User: The target is a helix-turn-helix domain protein from Acinetobacter.

Target sequence: MSSSNTEQLKAYLSKMTIEERKAFAKACLTTLGNLQQIIYVNKKCGAALAIRIDKESEGKVPCDELCPDVDFDYVRSQALTA

Starting nanobody (VHH), numbered sequentially along the chain: EVQLVESGGGVVQPGRSLRLSCAASGFTISDYYMHWVRQAPGKGLEWIGNINPVGYAGYNPSLKSLVTISRDDSTNTLYLQMNSLRAEDTAIYYCARAVFLAALLSAGDLDSWGKGTLVTVSS

Predicted complex (target, then binder):
């Protein structure tokens, strides 16, 4: 049974001012409040948001850790065209 | 200029192990998702696995028990360890740098490729 790991998201945001955190959340199409619920209240991070967080953090917050319910390795193994 | 240079390929006997290297220059490998991909003769590309900027590796489920990806940030070098090699592992092995998104991979998501190193598994 997989559980999410939000430690990278927490660490990433901790280096930012409150205004930078709000801007990051907006870029991920979410709110800072929602991110705080994911980190501190064990709210589940959906796959789409996990991918946006990975992209906006330039890989510093990997989607695989935020959303372990999705088998990203399987997805990657199917993505290359023959 | 971004460059990736694979090395360590050659002819090996079945059952043996081999470690491939990918020397990177022009960028820092820990800033990117780094990937290994292979292409067997007459076949399409096959994703082997990657290593993300925080250092965690992911693997094609069909190969997971046979391969290990690591990197040495001090030498800016990516590694692929392959064990229990079989004839079907004969392929050109490429390292590549991702532009975006760990979750989805297409050939267009890999913006820099090495020229490849050939591994031939033959008795």
């Amino acid at each position: 049974m997989s559980s999410s790991n939000t430690e990278q998201l927490k660490a990433y945001l901790s280096k930012m001012t409150i205004e930078e955190r709000k801007a990051f959340a907006k870029a991920c199409l979410t709110t800072l409040g929602n991110l705080q619920q994911i980190i501190y209240v064990n709210k589940k991070c959906g796959a789409a948001l996990a991918i946006r967080i990975d992209k906006e953090s330039e890989g510093k917050v990997p989607c695989d850790e935020l959303c372990p319910d999705v088998d990203f390795d399987y997805v990657r193994s199917q993505a290359l065209t023959a | 200029e971004v460059q990736l240079v694979e090395s360590g390929g050659g002819v090996v006997q079945p059952g043996r192990s081999l470690r491939l290297s990918c020397a990177a220059s022009g960028f820092t490998i820990s800033d990117y998702y780094m990937h290994w991909v292979r292409q067997a003769p007459g076949k399409g590309l096959e994703w082997i696995g990657n290593i993300n900027p925080v250092g965690y590796a992911g693997y094609n489920p069909s190969l997971k028990s046979l391969v290990t990806i690591s990197r040495d940030d001090s030498t800016n070098t990516l590694y692929l360890q392959m064990n229990s090699l079989r004839a079907e592992d004969t392929a050109i092995y490429y390292c590549a740098r991702a532009v975006f998104l760990a979750a989805l991979l297409s050939a267009g998501d890999l913006d820099s490729w090495g020229k490849g190193t050939l591994v031939t598994v033959s008795s």

Advisor: The structures and effects described here are a model's predictions, plausible but not verified by measurement.

User: The binder's Phe100, in CDR3, rests against the target's Lys55. Is the effect of F100R on affinity positive, negative, or null?

Advisor: Null, as predicted. Arg100 only grazes Lys55, while the binder's Tyr56 gains contact with target Asp64. The aromatic ring seems dispensable. The starting design remains the reference, the best so far, on which each new variant is built.

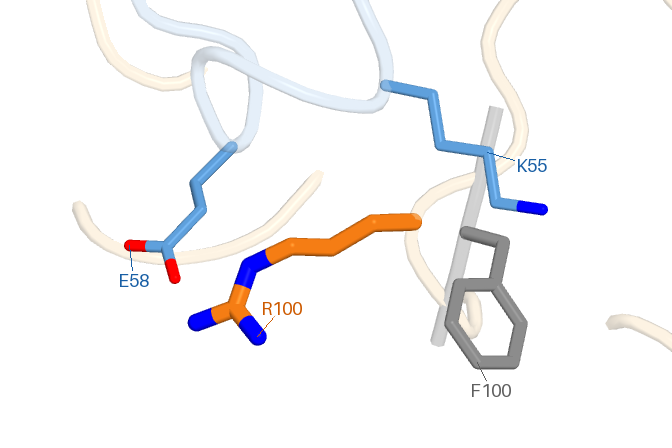
F100R beside target Lys55 and Glu58, with the old side chain gray, the new one orange and target residues blue. Only one of the repeated predictions is pictured each time, with dashes for its possible hydrogen bonds; the text counts only contacts that most of the models share.

User: Leu105, also in CDR3, brushes target Ala79 and Leu80. Would L105K disrupt binding?

Advisor: No, modelled binding looks undisturbed, and the reference stays. Lys105 just reaches Ala79, probably leaving its charge exposed to water.

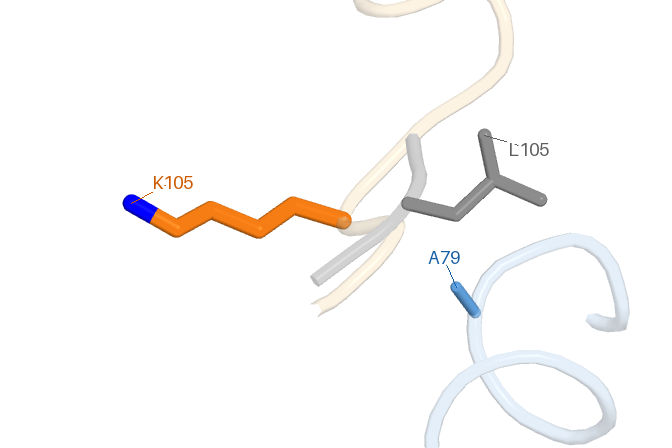
L105K near target Ala79, with the old binder laid onto the new pose.

User: Tyr59 in CDR2 hydrogen-bonds through its backbone to target Asp73, and binder Phe100 meets target Lys55. Say what Y59F with F100I does to the interaction.

Advisor: Nothing notable; the predicted interaction holds, and neither substitution is kept. Phe59 retains the backbone bond, which needs no side-chain hydroxyl. Ile100 has no lasting contact, though neighboring Leu101 picks up target Glu58.

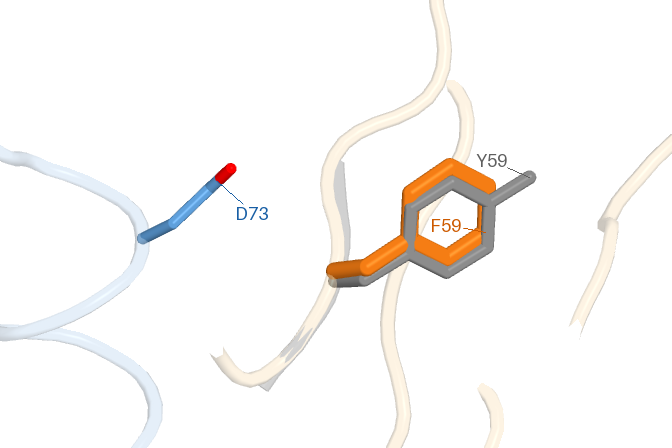
Y59F beside target Asp73.

User: Back to the binder's Leu105, lightly touching target Ala79 and Leu80. Which direction does binding move with L105P?

Advisor: Downward, in the model. Pro105 keeps both light contacts, and binder Pro61 gains target Asp73, but binder Asn52 loses target Pro62. Proline restricts the backbone, which may be costly in this particular reference; the local contacts don't explain the drop.

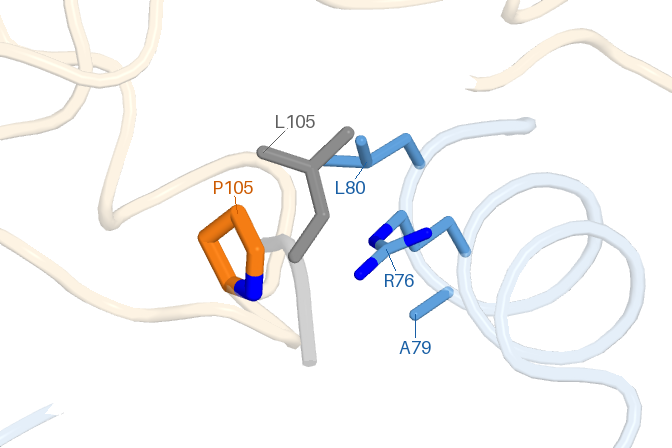
L105P with target Arg76, Ala79 and Leu80.

User: Val54 in CDR2 sits against Lys60 and Pro62 in a target loop. Is the effect of V54Y positive, negative, or null?

Advisor: Negative for predicted affinity. The variant cannot be placed reliably, so its contacts are unknown. A large ring may not fit where the compact valine does.

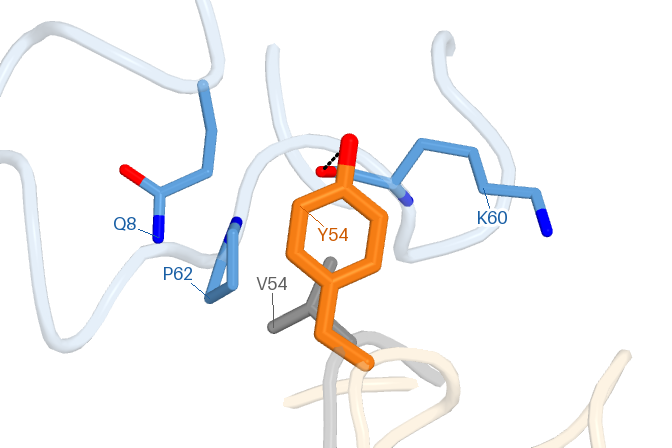
V54Y with target Gln8, Lys60 and Pro62.

User: Asp31 in CDR1 skims target Glu58 and Lys60, and Asn52 in CDR2 contacts target Pro62. Would D31L with N52Y disrupt binding?

Advisor: No, the pair is predicted to enhance binding, and this variant becomes the reference. Tyr52 hydrogen-bonds to target Asp54, Asp64 and Arg76 and lies against Asp54, Gly59 and Pro62. Binder Tyr33 also gains packing with target Gly59, and binder Tyr56 with target Pro62 and Asp64.

Tyrosine plausibly suits this spot because its ring covers the loop while its hydroxyl, both donor and acceptor, reaches charged groups. Leu31 makes no stable contact, so Tyr52 is the likelier contributor, although the pair doesn't isolate it.

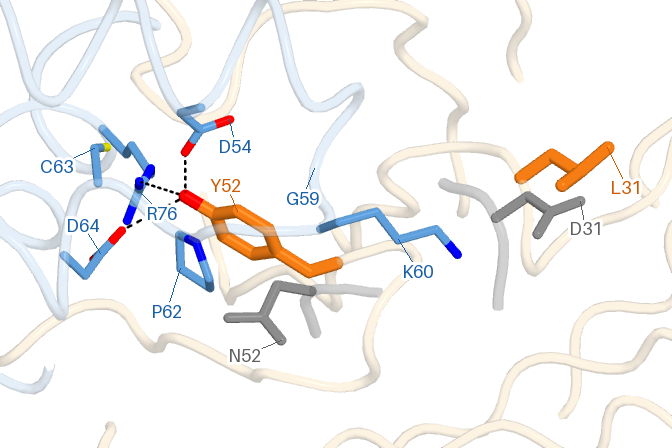
N52Y and D31L with target residues including Asp54, Gly59, Pro62, Asp64 and Arg76.

User: Binder Val54 still meets target Lys60 and Pro62, and binder Tyr59 has its backbone bond to target Asp73. Say what V54D with Y59H does to the interaction.

Advisor: It greatly loosens the predicted interaction, leaving no trustworthy pose. Aspartate may be costly to strip of water against proline and the hydrocarbon stem of lysine, but the histidine could share the blame.

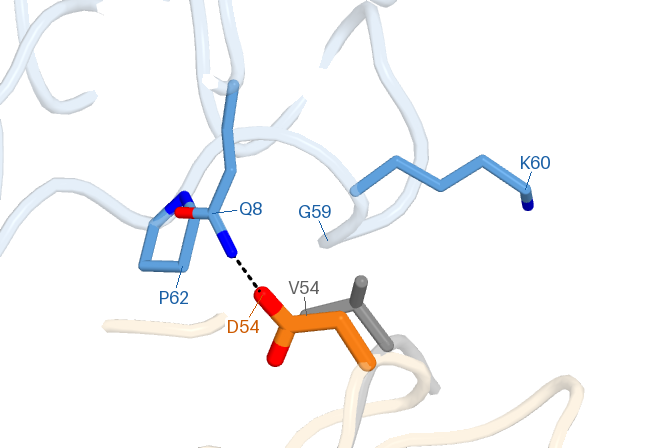
V54D with target Gln8, Gly59, Lys60 and Pro62.

User: Binder Pro53 lies on target Gly59, next to the valine's Lys60 and Pro62 patch. Which direction does binding move with P53I and V54S?

Advisor: Sharply downward, by prediction. Ile53 only skims target Glu58, Gly59 and Lys60, while Ser54 keeps Lys60 but loses Pro62. The close fit of CDR2 may depend on proline's rigidity, valine's branched shape, or both.

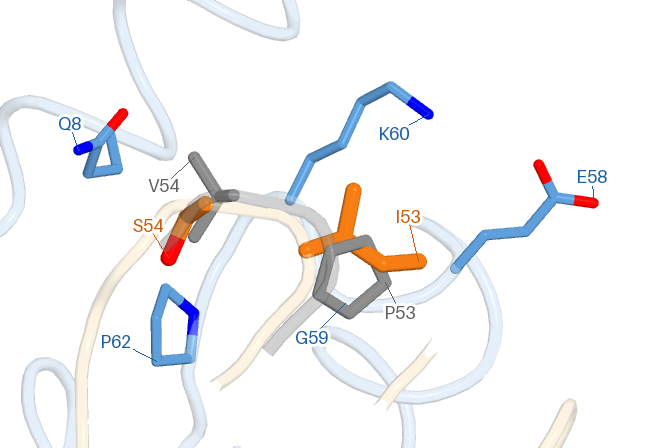
V54S and P53I with target Gln8, Glu58, Gly59, Lys60 and Pro62.

User: Binder Tyr52 bonds to target Asp54, Asp64 and Arg76, and the backbone of Ala102 in CDR3 bonds to that same arginine. Is the effect of Y52N with A102V positive, negative, or null?

Advisor: Strongly negative, in the model. Asn52 merely brushes target Gly59 and Pro62, Val102 has no steady partner, and binder Tyr33 loses its packing against Gly59. Asparagine is probably too short to replace the tyrosine's bonds, though valine may also disturb CDR3.

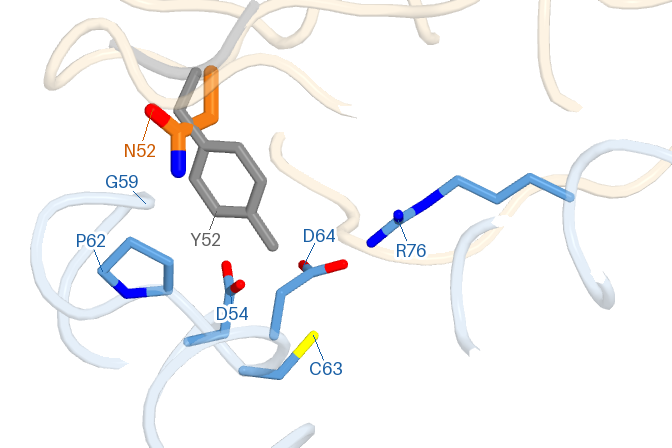
Y52N with target Asp54, Gly59, Pro62, Cys63, Asp64 and Arg76.

User: In CDR2, Pro53 touches target Gly59, and Tyr56 covers target Pro62, Asp64 and Glu65. Would P53S with Y56H disrupt binding?

Advisor: Yes, binding is expected to weaken. The pose shifts, Ser53 loses steady contact, and His56 hydrogen-bonds to Glu65. Binder Tyr52 also bonds to Glu65, giving up target Asp54 and Gly59. The new bonds apparently fail to repay the lost fit.

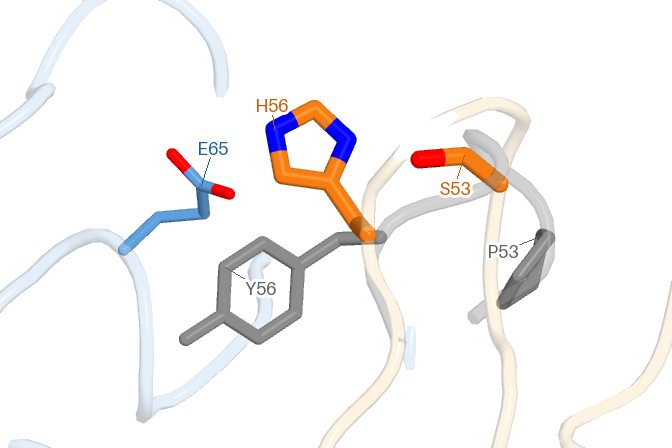
Y56H and P53S with target Glu65, the old binder laid onto the new pose.

User: Gly58 in CDR2 grazes target Asp73, and binder Leu105 grazes target Ala79. Say what G58N with L105Y does to the interaction.

Advisor: It loosens the computed interaction severely. No dependable pose emerges to explain why. Both substitutions add bulk, so crowding is possible at either site.

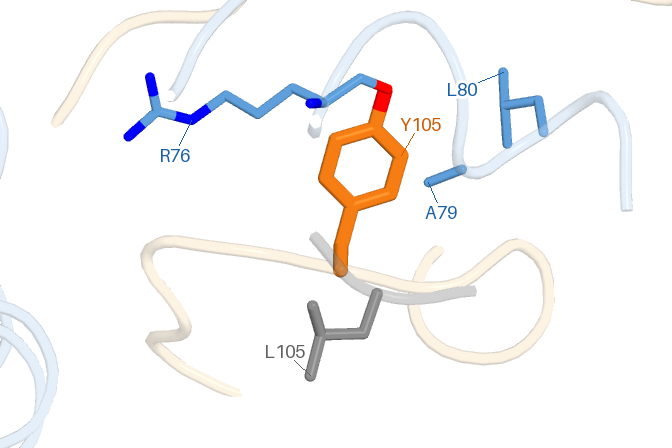
L105Y with target Arg76, Ala79 and Leu80.

User: Tyr33 in CDR1 hydrogen-bonds to target Asp54 and the backbone of Gly59, while binder Tyr52 bonds to target Asp54, Asp64 and Arg76. Which direction does binding move with Y33L and Y52F?

Advisor: Downward, the model predicts. Leu33 makes no lasting contact, and Phe52 rests on target Gly59 and Pro62 without the hydrogen bonds. Binder Val54 gains target Gln8. This polar patch seems to want hydroxyls as well as packing, though the two losses cannot be separated.

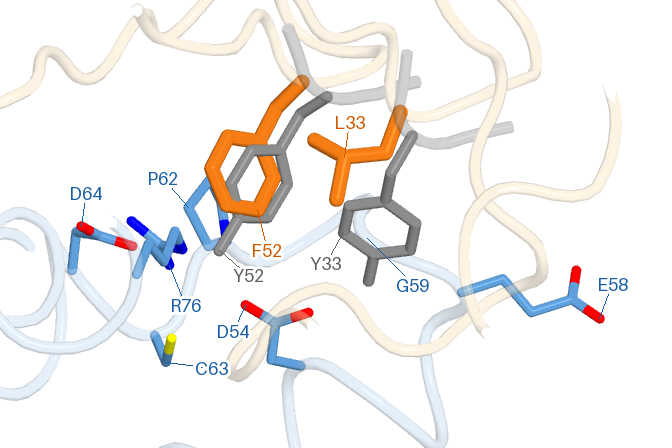
Y52F and Y33L with target residues including Asp54, Gly59, Pro62, Asp64 and Arg76.

User: Binder Tyr52 has those same bonds, and binder Tyr56 lies across target Pro62, Asp64 and Glu65. Is the effect of Y52N with Y56R positive, negative, or null?

Advisor: Negative, by a large predicted margin. In a shifted pose, Arg56 forms a salt bridge with Glu65, and Asn52 bonds to Glu65 and touches Pro62. Binder Tyr33 and Pro53 move onto Pro62, with Tyr33 also bonding to the backbone of target Cys63. Binder Val54 loses target Lys60 and Pro62, and binder Pro61 loses target Asp73. A salt bridge appears a poor trade for the two tyrosines.

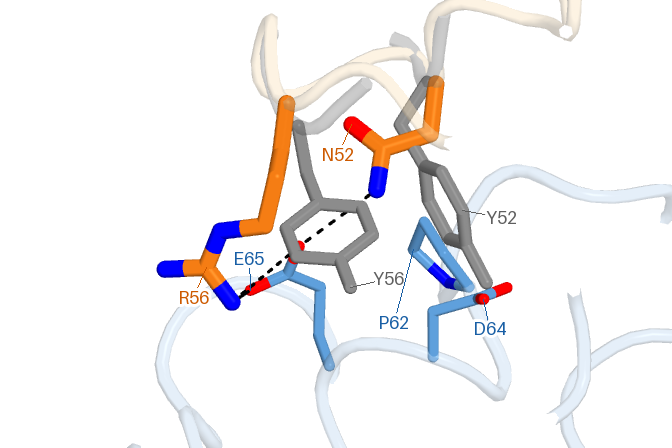
Y52N and Y56R with target Pro62, Asp64 and Glu65, the old binder laid onto the new pose.

User: Take binder Tyr56 again, on that same patch, and Ala107 in CDR3, which just reaches target Ala79 and Leu80. Would Y56I with A107L disrupt binding?

Advisor: Yes, predicted binding is badly disrupted. Ile56 retains only target Glu65, while Leu107 settles against Leu80. A broad ring probably spans the patch better than isoleucine, but the larger residue in CDR3 may also carry a cost.

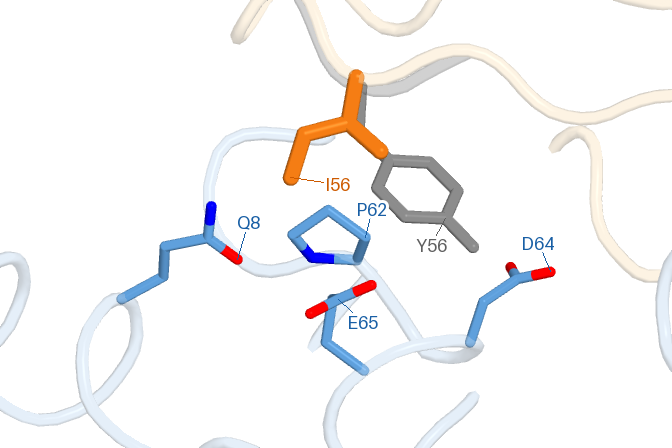
Y56I with target Gln8, Pro62, Asp64 and Glu65.

User: Leu101 in CDR3 has no steady target contact in this reference. Say what L101R does to the interaction.

Advisor: It tightens the predicted interaction, and this variant becomes the reference. Arg101 lies along target Lys55 and forms a salt bridge with Glu56 on the same helix. Arginine's long stem and charged tip likely let it both pack and reach an acid that leucine cannot pair with.

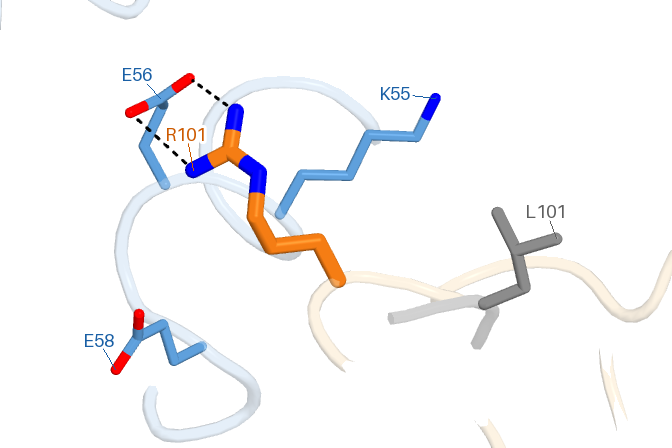
L101R with target Lys55, Glu56 and Glu58, the old binder laid onto the new pose.

User: Binder Val54 contacts target Lys60 and Pro62, while binder Phe100 now lacks a stable partner. Which direction does binding move with V54T and F100R?

Advisor: Upward, in the model, and both substitutions join the reference. Thr54 keeps the valine's contacts and adds target Gln8, plausibly because it has the same small, branched shape. Arg100 rests against target Glu58 and forms a salt bridge with it. F100R alone is neutral in the starting design, so the gain could reflect its new surroundings, the threonine, or both.

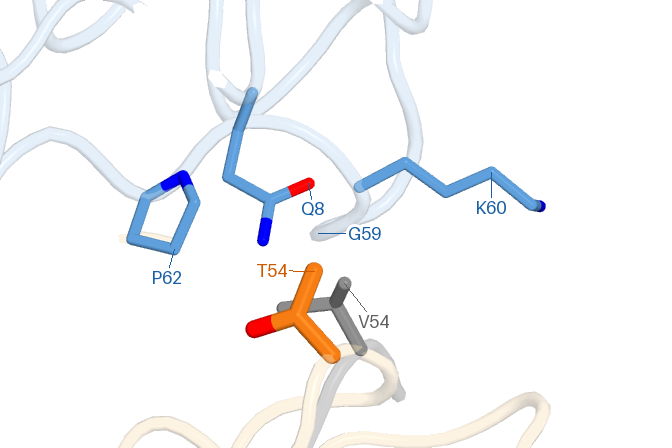
V54T with target Gln8, Gly59, Lys60 and Pro62.

User: Ala103 in CDR3 nestles against target Asp54 and bonds through its backbone to target Arg76. Is the effect of A103L positive, negative, or null?

Advisor: Strongly negative for computed affinity. The variant has no reliable placement. The alanine's position suggests a space with room for a methyl group and little more.

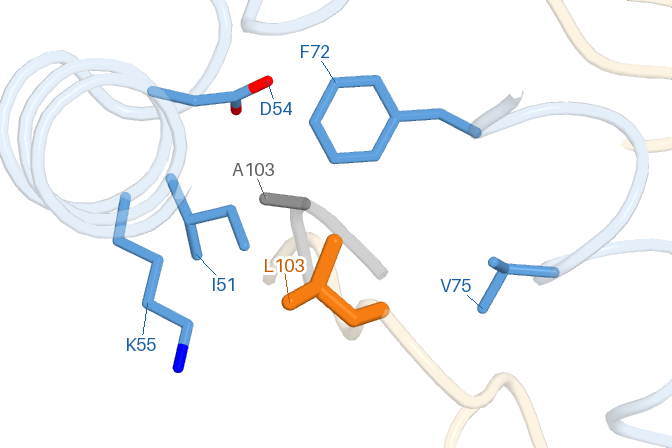
A103L with target Ile51, Asp54, Lys55, Phe72 and Val75, the variant laid onto the reference pose.

User: Binder Leu105 now sits against target Arg76, Ala79 and Leu80. Would L105P disrupt binding here?

Advisor: No, predicted binding looks undisturbed, and the reference keeps leucine. Pro105 retains only Leu80. In the binder's framework, Val37 and Leu45 lose Leu80, but Trp47 gains it, and Leu45 makes a backbone-to-backbone bond with target Ala82. Binder Leu104 also gains target Val75. These adjustments may offset a substitution that is unfavorable in the starting design.

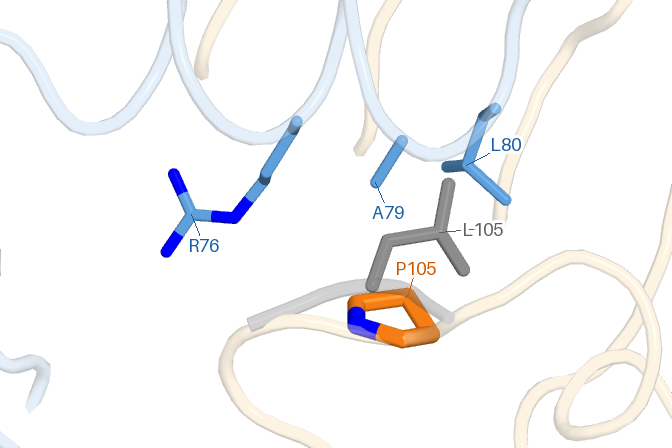
L105P beside target Arg76, Ala79 and Leu80.

User: Binder Tyr59 still has its backbone bond to target Asp73. Say what Y59L does to the interaction.

Advisor: Nothing notable; the modelled interaction holds, and the reference is unchanged. Leu59 makes the same bond, suggesting that the ring contributes little.

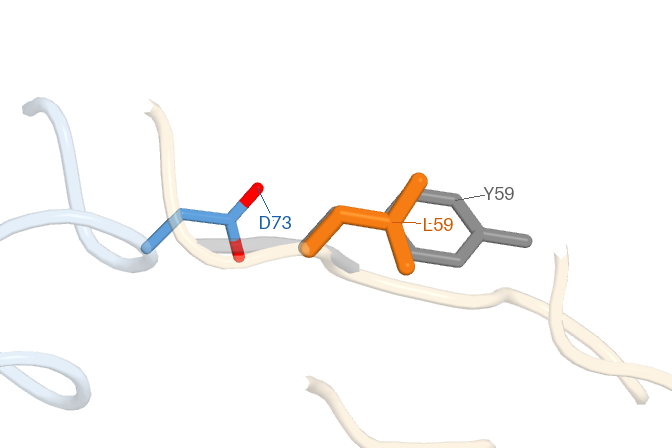
Y59L beside target Asp73.

User: Which design is best overall?

Advisor: The one carrying D31L, N52Y, V54T, F100R and L101R. It is predicted to bind far better than the start, with a confidently modelled interface.

Its sequence: EVQLVESGGGVVQPGRSLRLSCAASGFTISLYYMHWVRQAPGKGLEWIGNIYPTGYAGYNPSLKSLVTISRDDSTNTLYLQMNSLRAEDTAIYYCARAVRRAALLSAGDLDSWGKGTLVTVSS

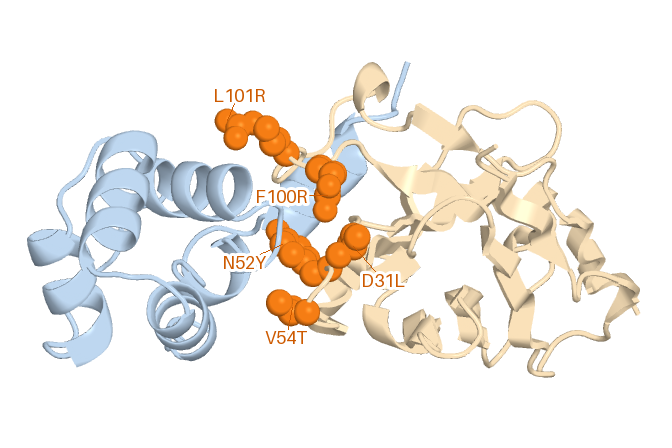
The whole final complex, with the target pale blue, the binder pale orange and side chains that differ from the start as orange spheres.

User: What does this target want from a binder?

Advisor: The predictions favor tyrosines at binder positions 33 and 52, whose hydroxyls between them can reach target Asp54, Gly59, Asp64 and Arg76, and another at 56 to span target Pro62, Asp64 and Glu65. Alongside these, they favor proline at 53 and a small branched residue, threonine or valine, at 54. Much of that evidence comes from paired substitutions.

In CDR3, they favor arginine at 101 facing target Glu56 and, less certainly, at 100 facing target Glu58, with alanine kept at 103. Hydrophobic contacts complete the modelled interface: binder Leu104 meets target Ile51 and Phe72, while binder Val37, Leu45, Leu105 and Leu110 gather around target Leu80. Framework Trp47 lies along the target helix at Asp73, Arg76 and Ser77. Binder position 59 acts through its backbone and tolerates phenylalanine or leucine.

The predictions argue against bulk at binder positions 54 and 103, and against trading the CDR2 tyrosines for residues that bond to target Glu65 at the expense of the wider fit.